# Mutating a minibinder against an ASCH domain-containing protein

The target is an ASCH domain-containing protein from Xenorhabdus bovienii.

Target sequence: MKLLKFNDEMLQLVINGRKTQTRRPIIDGTYSYDSDRGYNTPYGKINDTISFANDKGEIKGELIITNNRVENLHRISKSDVKNEGFESWTNFAFAWSSIYHNRGYGWDVDQLVWVIEFRRINND

Starting binder sequence: MTTFEKMKRAFQGIAPSLSEEERDVLDAVMREALRIYFRELRRAAEEGGSEEAELKARETAKNP

The predicted pose of the binder on its target:
């Protein structure tokens, strides 16, 4: 089962629809691409329905994957930053660094990332 | 408080009062400053730097 976890702040932005994109480091160097479904990410392919949860793994709802791509971390655009739920590149860079620097995927590395675009599935 | 945390607080205090153009300039500067900062922090860790050790103690278990 595919799942995206979010910290409490980001989780609220996913719930309210403001956050429609997230980035995760590519840890292993093997990935495949299909023109209809995009990349075979650990989090899903285009048009997959997946769950999202808090850091404890408690499911809070479902997302549909609308796009995915691979790019270097620093290719993040101004529009991407907003879709990530941040007010600026600098705020994003701070958040990224706080989470990933000591795992070896810090802001200085500019590694490849999965970019997962999604929308919240509303059941109403 | 680490240099990283000081930079974060300073940015958060200044950025809301800036125009969009001024924020764009600050963002460009901060992107490079953070790249340099973390590169130097990584180098210092090879020499036993205390700030890297403190940052490592605080980094666990979050998802953006």
């Amino acid at each position: 089962m595919k799942l995206l976890k979010f910290n409490d702040e980001m989780l609220q932005l996913v719930i309210n629809g403001r956050k429609t994109q997230t980035r995760r480091p590519i840890i292993d160097g093997t990935y495949s691409y299909d023109s209809d479904r995009g990349y075979n990410t650990p989090y899903g392919k285009i048009n997959d329905t997946i769950s999202f949860a808090n850091d404890k793994g408690e499911i809070k709802g479902e997302l549909i994957i609308t796009n995915n791509r691979v790019e270097n971390l620093h290719r993040i655009s101004k529009s991407d930053v907003k879709n990530e739920g941040f007010e600026s590149w600098t705020n994003f860079a701070f958040a990224w660094s706080s989470i990933y620097h000591n795992r070896g995927y810090g802001w200085d590395v500019d590694q490849l990332v999965w970019v997962i675009e999604f929308r919240r599935i509303n059941n109403d | 408080m680490t240099t990283f945390e000081k930079m974060k607080r300073a940015f958060q205090g200044i950025a809301p009062s800036l125009s969009e153009e001024e924020r764009d300039v600050l963002d460009a500067v901060m992107r490079e400053a953070l790249r340099i900062y973390f590169r130097e922090l990584r180098r210092a860790a090879e020499e036993g730097g205390s700030e890297e050790a403190e940052l490592k103690a605080r980094e666990t278990a979050k998802n953006p």

All structures and binding outcomes here are computed predictions, not measurements.

## Mutant 1: aspartate 27 to leucine, leucine 55 to tyrosine

The starting binder, our first running best, cannot be placed reliably on the target, so its residues have no known contacts. What happens on changing its aspartate 27 to leucine in helix 2 and leucine 55 to tyrosine in helix 3?

Prediction: The modelled interaction gets weaker. Placement remains uncertain, and this pair alone cannot show which mutation is responsible.

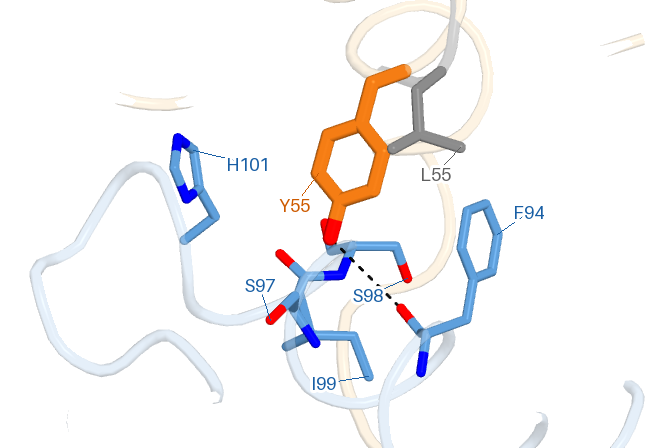
Leucine 55 to tyrosine near target Phe94, Ser97 and His101, with the old binder overlaid on the new pose (old side chain gray, new orange, target residues blue). Throughout, dashed lines are the polar contacts of just the one model drawn; only those that persist from model to model count as bonds in the text.

## Mutant 2: leucine 34 to asparagine

Binder Leu34 is a hydrophobic residue in helix 2. Can polar asparagine replace it?

Prediction: This mutant is predicted to bind worse. No dependable contacts emerge, but losing hydrophobic surface or helix stability could account for it.

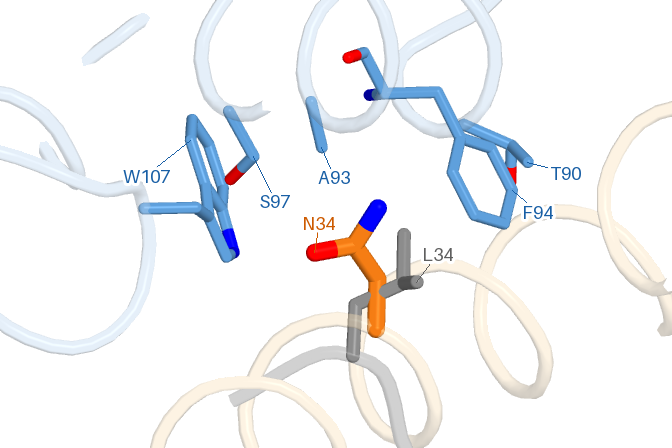
Leucine 34 to asparagine, with target Ala93, Phe94 and Trp107.

## Mutant 3: aspartate 27 to tyrosine

What if the binder's small, acidic Asp27 becomes a large aromatic residue?

Prediction: Binding is expected to be worse. The binder still has no settled position, though the result suggests that aspartate's charge or compactness matters.

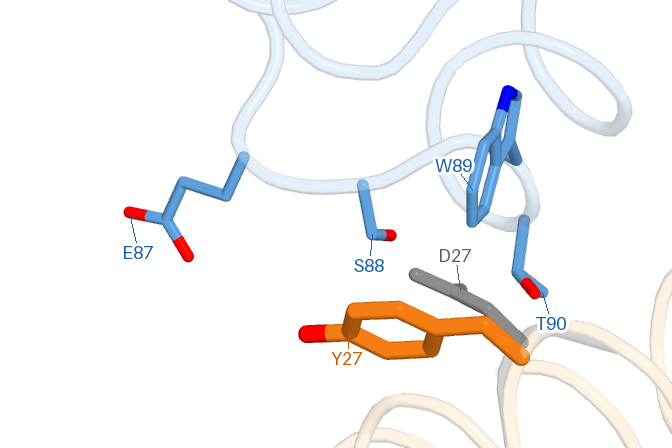
Aspartate 27 to tyrosine, with target Ser88, Trp89 and Thr90.

## Mutant 4: lysine 8 to phenylalanine

Binder Lys8 carries a positive charge on helix 1. How does an uncharged ring compare?

Prediction: The modelled interaction is about the same, so lysine stays. Phe8 rests against target Thr90, Asn91 and Phe94, perhaps offering little more than lysine's long carbon chain could.

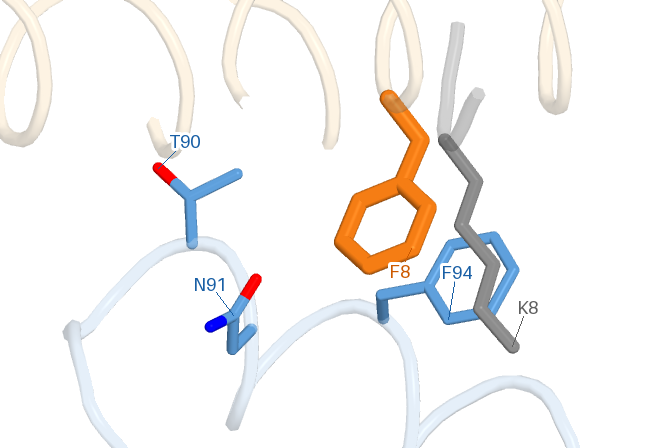
Lysine 8 to phenylalanine, with target Thr90, Asn91 and Phe94.

## Mutant 5: aspartate 27 to leucine

How does leucine fare at binder position 27 when Leu55 is left alone?

Prediction: The modelled interaction weakens, again without a reliable placement. Leucine and tyrosine both fall short here, which suggests a role for aspartate's carboxylate.

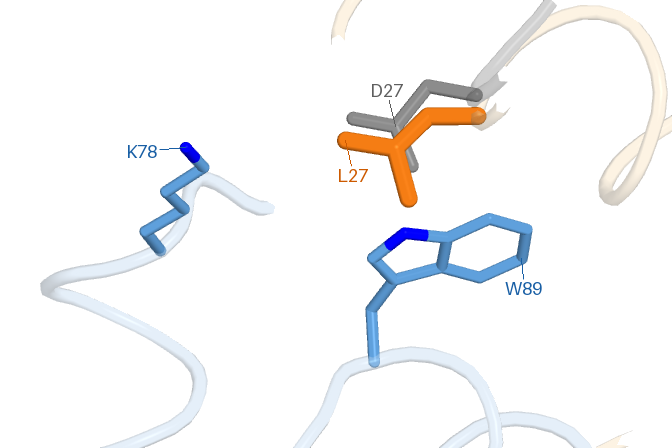
Aspartate 27 to leucine near target Lys78 and Trp89, with the old binder overlaid on the new pose.

## Mutant 6: asparagine 63 to tyrosine

Asn63 lies in the loop that ends the binder. What does an aromatic side chain do there?

Prediction: Computed binding hardly changes. There are no trustworthy contacts to interpret, and asparagine stays.

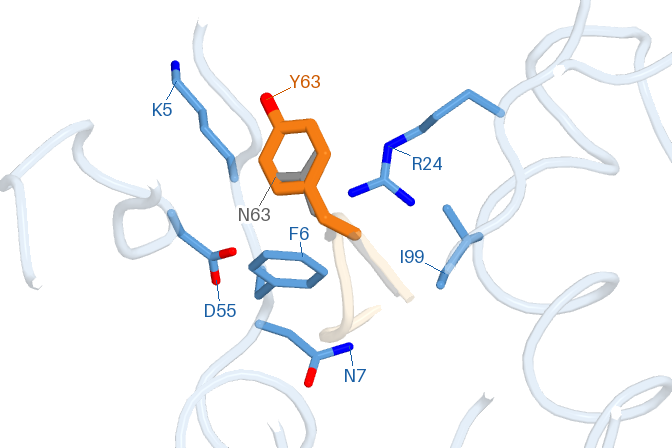
Asparagine 63 to tyrosine, with target Lys5, Phe6, Asn7 and Arg24.

## Mutant 7: lysine 62 to arginine

Binder Lys62 sits in the same loop. Does it matter if arginine supplies the positive charge instead?

Prediction: The mutant is predicted to bind about as well. Arg62 finds no lasting partner on the target, which probably explains the indifference.

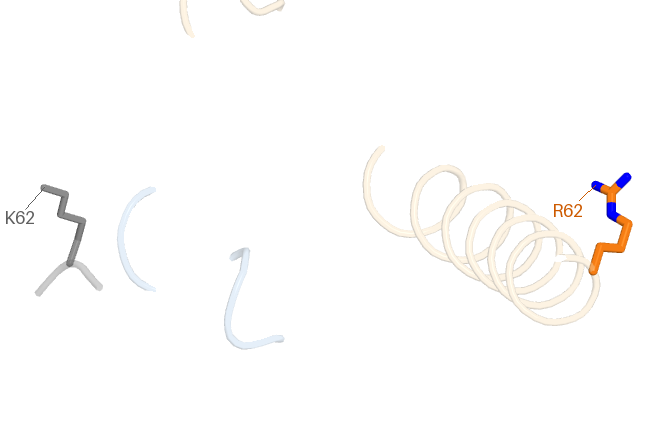
Lysine 62 to arginine, with the old binder overlaid on the new pose and no target residue nearby.

## Mutant 8: lysine 62 to phenylalanine

What if binder Lys62 trades its charge for a hydrophobic ring?

Prediction: The modelled interaction holds level. Phe62 does not consistently reach the target either, so the charge here seems unimportant.

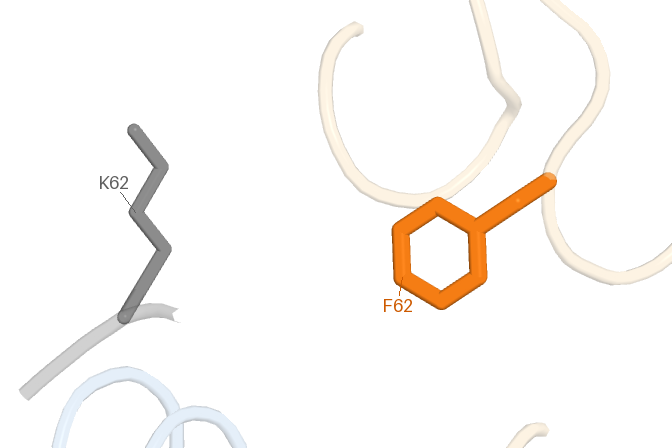
Lysine 62 to phenylalanine, with the old binder overlaid on the new pose and no target residue in range.

## Mutant 9: leucine 34 to tryptophan, phenylalanine 38 to histidine

Binder Leu34 and Phe38 lie a turn apart on helix 2. What follows from enlarging the first and making the second more polar?

Prediction: The pair is predicted to bind worse, and its placement is uncertain. Crowding at 34 or lost hydrophobicity at 38 could be responsible.

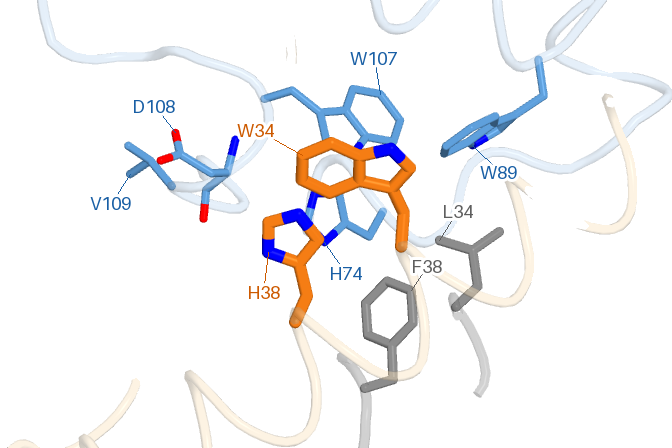
Leucine 34 to tryptophan and phenylalanine 38 to histidine near target Trp89, Trp107 and Asp108, with the old binder overlaid on the new pose.

## Mutant 10: asparagine 63 to leucine

How does the binder respond when Asn63 gives way to a nonpolar residue of similar size?

Prediction: Expected binding stays much the same. Contacts remain unresolved, but the amide appears dispensable.

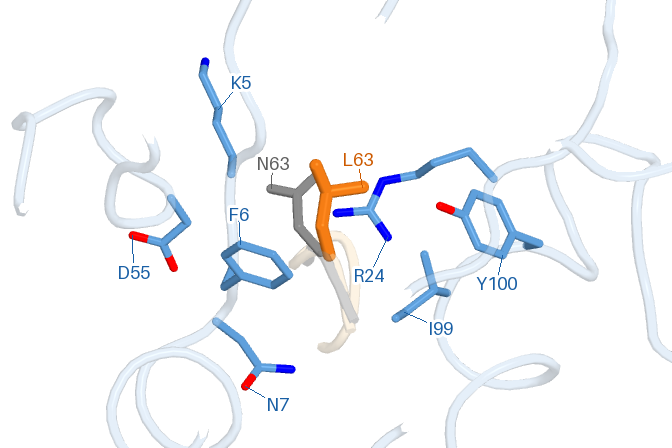
Asparagine 63 to leucine, with target Phe6, Arg24, Ile99 and Tyr100.

## Mutant 11: asparagine 63 to histidine

Histidine is both polar and aromatic. What does it do in place of binder Asn63?

Prediction: The modelled interaction is essentially unchanged in strength. His63 lies against target Lys5, Phe6 and Arg24, and its backbone hydrogen-bonds with target Asn7. These contacts bring no evident advantage, and the mutation is not kept.

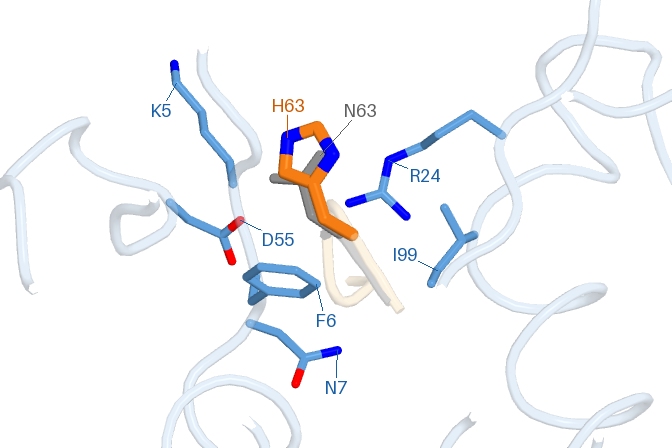
Asparagine 63 to histidine, with target Lys5, Phe6, Asn7 and Arg24.

## Mutant 12: leucine 34 to methionine

Can flexible, hydrophobic methionine stand in for binder Leu34?

Prediction: It is predicted to bind about equally, so leucine remains. Although placement is still doubtful, the contrast with asparagine suggests that this position needs a nonpolar side chain.

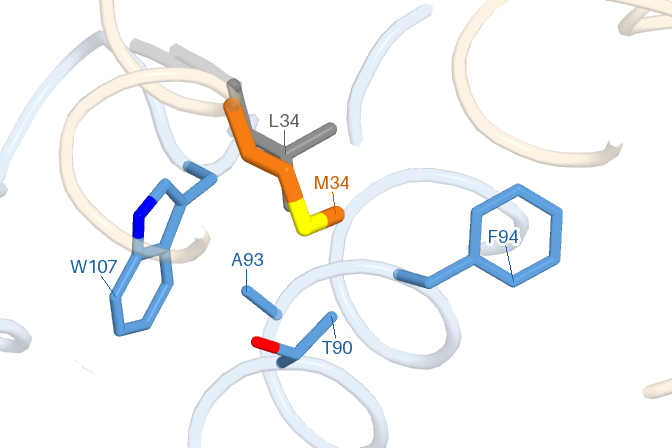
Leucine 34 to methionine, with target Ala93, Phe94 and Trp107.

## Mutant 13: lysine 62 to methionine

What happens if binder position 62 keeps a long side chain but loses its charge?

Prediction: Computed binding is little altered, and no reliable arrangement appears. Like arginine and phenylalanine, methionine points to a tolerant position.

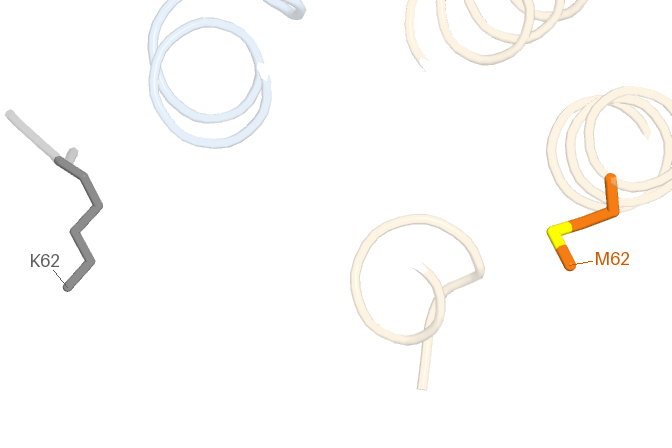
Lysine 62 to methionine, with the old binder overlaid on the new pose and no target residue close by.

## Mutant 14: phenylalanine 38 to valine

Is a small, branched hydrophobic residue a match for binder Phe38?

Prediction: The modelled interaction gets weaker. Contacts cannot be assigned, but valine may lack the ring's reach, and it generally suits helices less well.

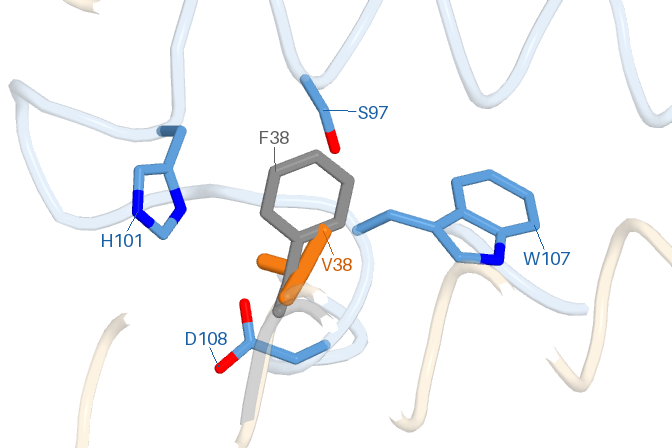
Phenylalanine 38 to valine, with target Ser97, His101, Trp107 and Asp108.

## Mutant 15: leucine 34 to glutamate

Glutamate is charged and forms helices readily. How does it compare with binder Leu34?

Prediction: Worse binding is predicted, with no settled placement. Since glutamate and asparagine both lose ground while methionine does not, hydrophobicity is the likelier requirement.

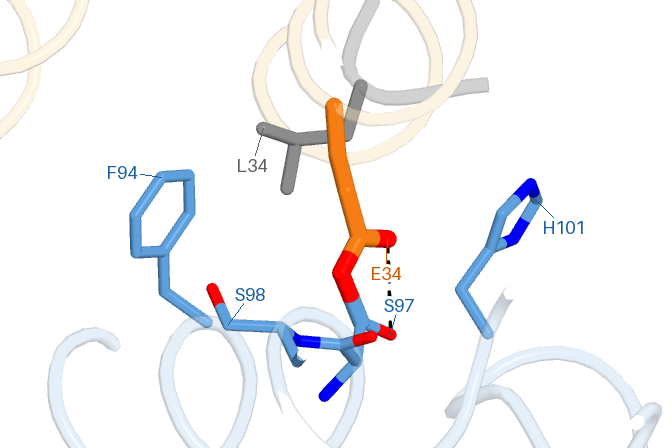
Leucine 34 to glutamate near target Phe94, Ser97 and His101, with the old binder overlaid on the new pose.

## Mutant 16: phenylalanine 11 to tyrosine

The running best is still the starting binder, so Phe11 in its helix 1 has no known partners. What does adding a hydroxyl to the ring do?

Prediction: The modelled interaction gets far stronger, and this mutant becomes the running best. Tyr11 hydrogen-bonds to target Ser88 and nestles against target Thr90 and Phe94. The hydroxyl plausibly fixes the binder's orientation while the ring supplies nonpolar contact.

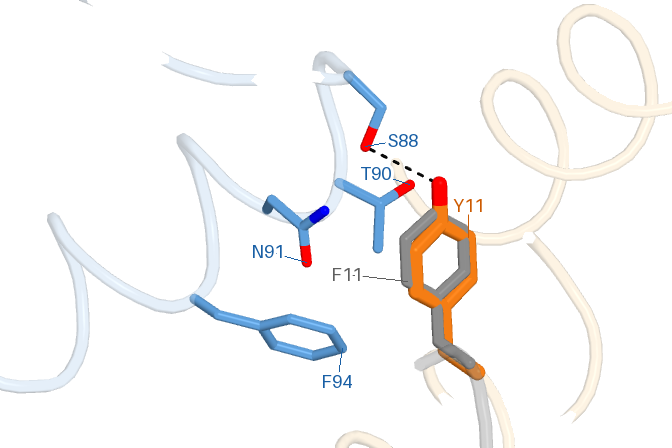
Phenylalanine 11 to tyrosine, with target Ser88, Thr90 and Phe94.

## Mutant 17: arginine 31 to leucine

In helix 2 of the running best, Arg31 hydrogen-bonds to the backbone of target His74 and leans on target Trp89, while its own backbone hydrogen-bonds to target Trp107. What happens with leucine there?

Prediction: The mutant is predicted to bind far better, so Leu31 joins Tyr11 in the running best. Leucine gives up the His74 bond, keeps the other contacts and also presses against target Trp107. A compact hydrophobic side chain probably suits these tryptophans better than a charged one that is costly to bury.

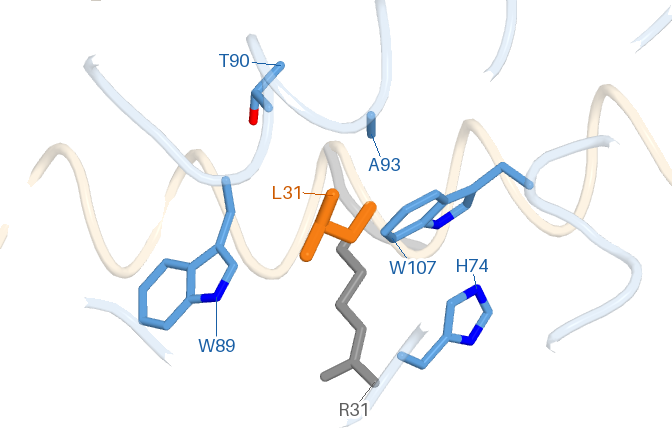
Arginine 31 to leucine, with target His74, Trp89 and Trp107.

## Mutant 18: lysine 56 to phenylalanine, proline 64 to serine

Neither binder Lys56, in helix 3, nor the terminal Pro64 keeps in contact with the target. What comes of changing both?

Prediction: The modelled interaction gets stronger, and both mutations enter the running best. Phe56 sits against target His101, Ser64 grazes target Ile99 and Arg103, and binder Thr60 gains a hydrogen bond to target Asn102. Engaging helix 3 may broaden the interface, but neither mutation can be credited alone.

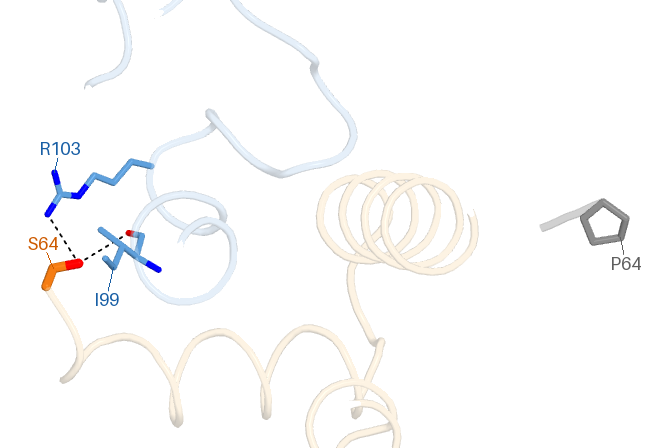
Proline 64 to serine near target Ile99 and Arg103, with the old binder overlaid on the new pose.

## Mutant 19: alanine 57 to glycine

Binder Ala57, in helix 3, only brushes target Asn102. Does removing its methyl group matter?

Prediction: The mutant is predicted to bind worse, so alanine stays. Gly57 has no persistent target contact. Binder Leu34 loses its packing with target Trp107, binder Arg42 its packing with target His101, and binder Thr60 its hydrogen bond to target Asn102. Meanwhile, binder Arg35 meets target Asp108 and binder Leu41 meets target His101. Glycine may loosen helix 3 and thereby shift the interface.

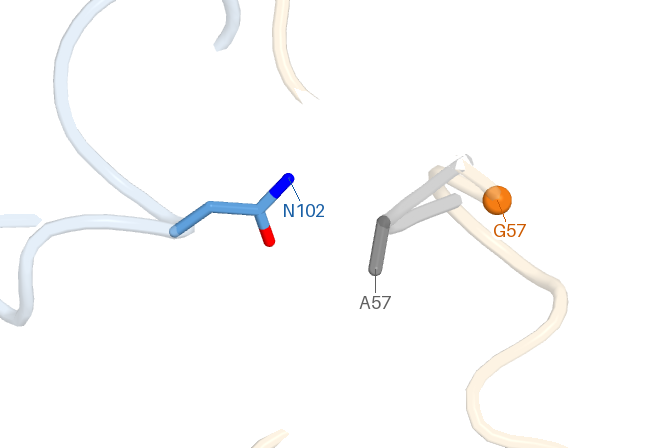
Alanine 57 to glycine, with target Asn102.

## What this target wants from a binder

The overall best is mutant 18, which has a confidently modelled interface and is predicted to bind far better than the start. It carries phenylalanine 11 to tyrosine, arginine 31 to leucine, lysine 56 to phenylalanine and proline 64 to serine.

Final binder sequence: MTTFEKMKRAYQGIAPSLSEEERDVLDAVMLEALRIYFRELRRAAEEGGSEEAELFARETAKNS

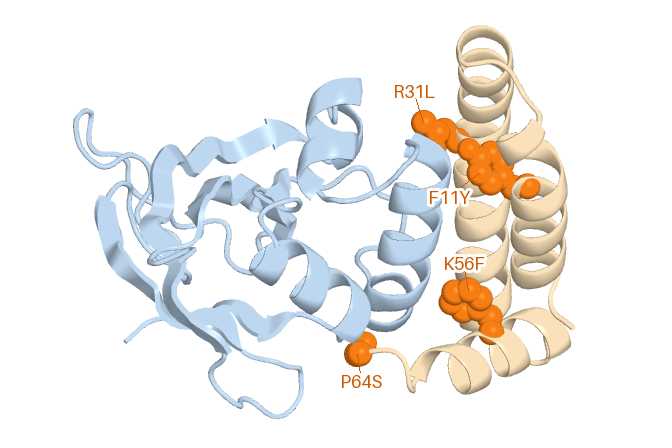
The whole final complex, with the target pale blue, the binder pale orange and side chains that differ from the start as orange spheres.

The predictions favor nonpolar cover for target Trp89, Phe94 and Trp107. The largest gains come from tyrosine at binder position 11, which reaches target Phe94 and hydrogen-bonds to target Ser88, and from leucine at 31, against the tryptophans. Binder Leu34 spans target Phe94 and Trp107, which fits the preference for leucine or methionine there. Binder Phe4, Lys8 and Met30 also touch target Phe94.

Around target His101, the favored design places aromatic rings at binder positions 38 and 56, though Phe56 is tested only alongside Ser64. Aspartate is preferred at binder position 27, possibly because it hydrogen-bonds to target Thr90 while lying against target Trp89. Other polar links are modelled but untested by mutation: binder Glu20 and Asp24 form salt bridges with target Lys78, as binder Arg42 does with target Asp108, and binder Arg35 and Thr60 hydrogen-bond to target His74 and Asn102, respectively.

In the binder, the predictions argue against leucine or tyrosine at 27, asparagine or glutamate at 34, valine at 38 and glycine at 57. They show little to gain from phenylalanine at 8 or from changes at loop positions 62 and 63, at least in the starting binder.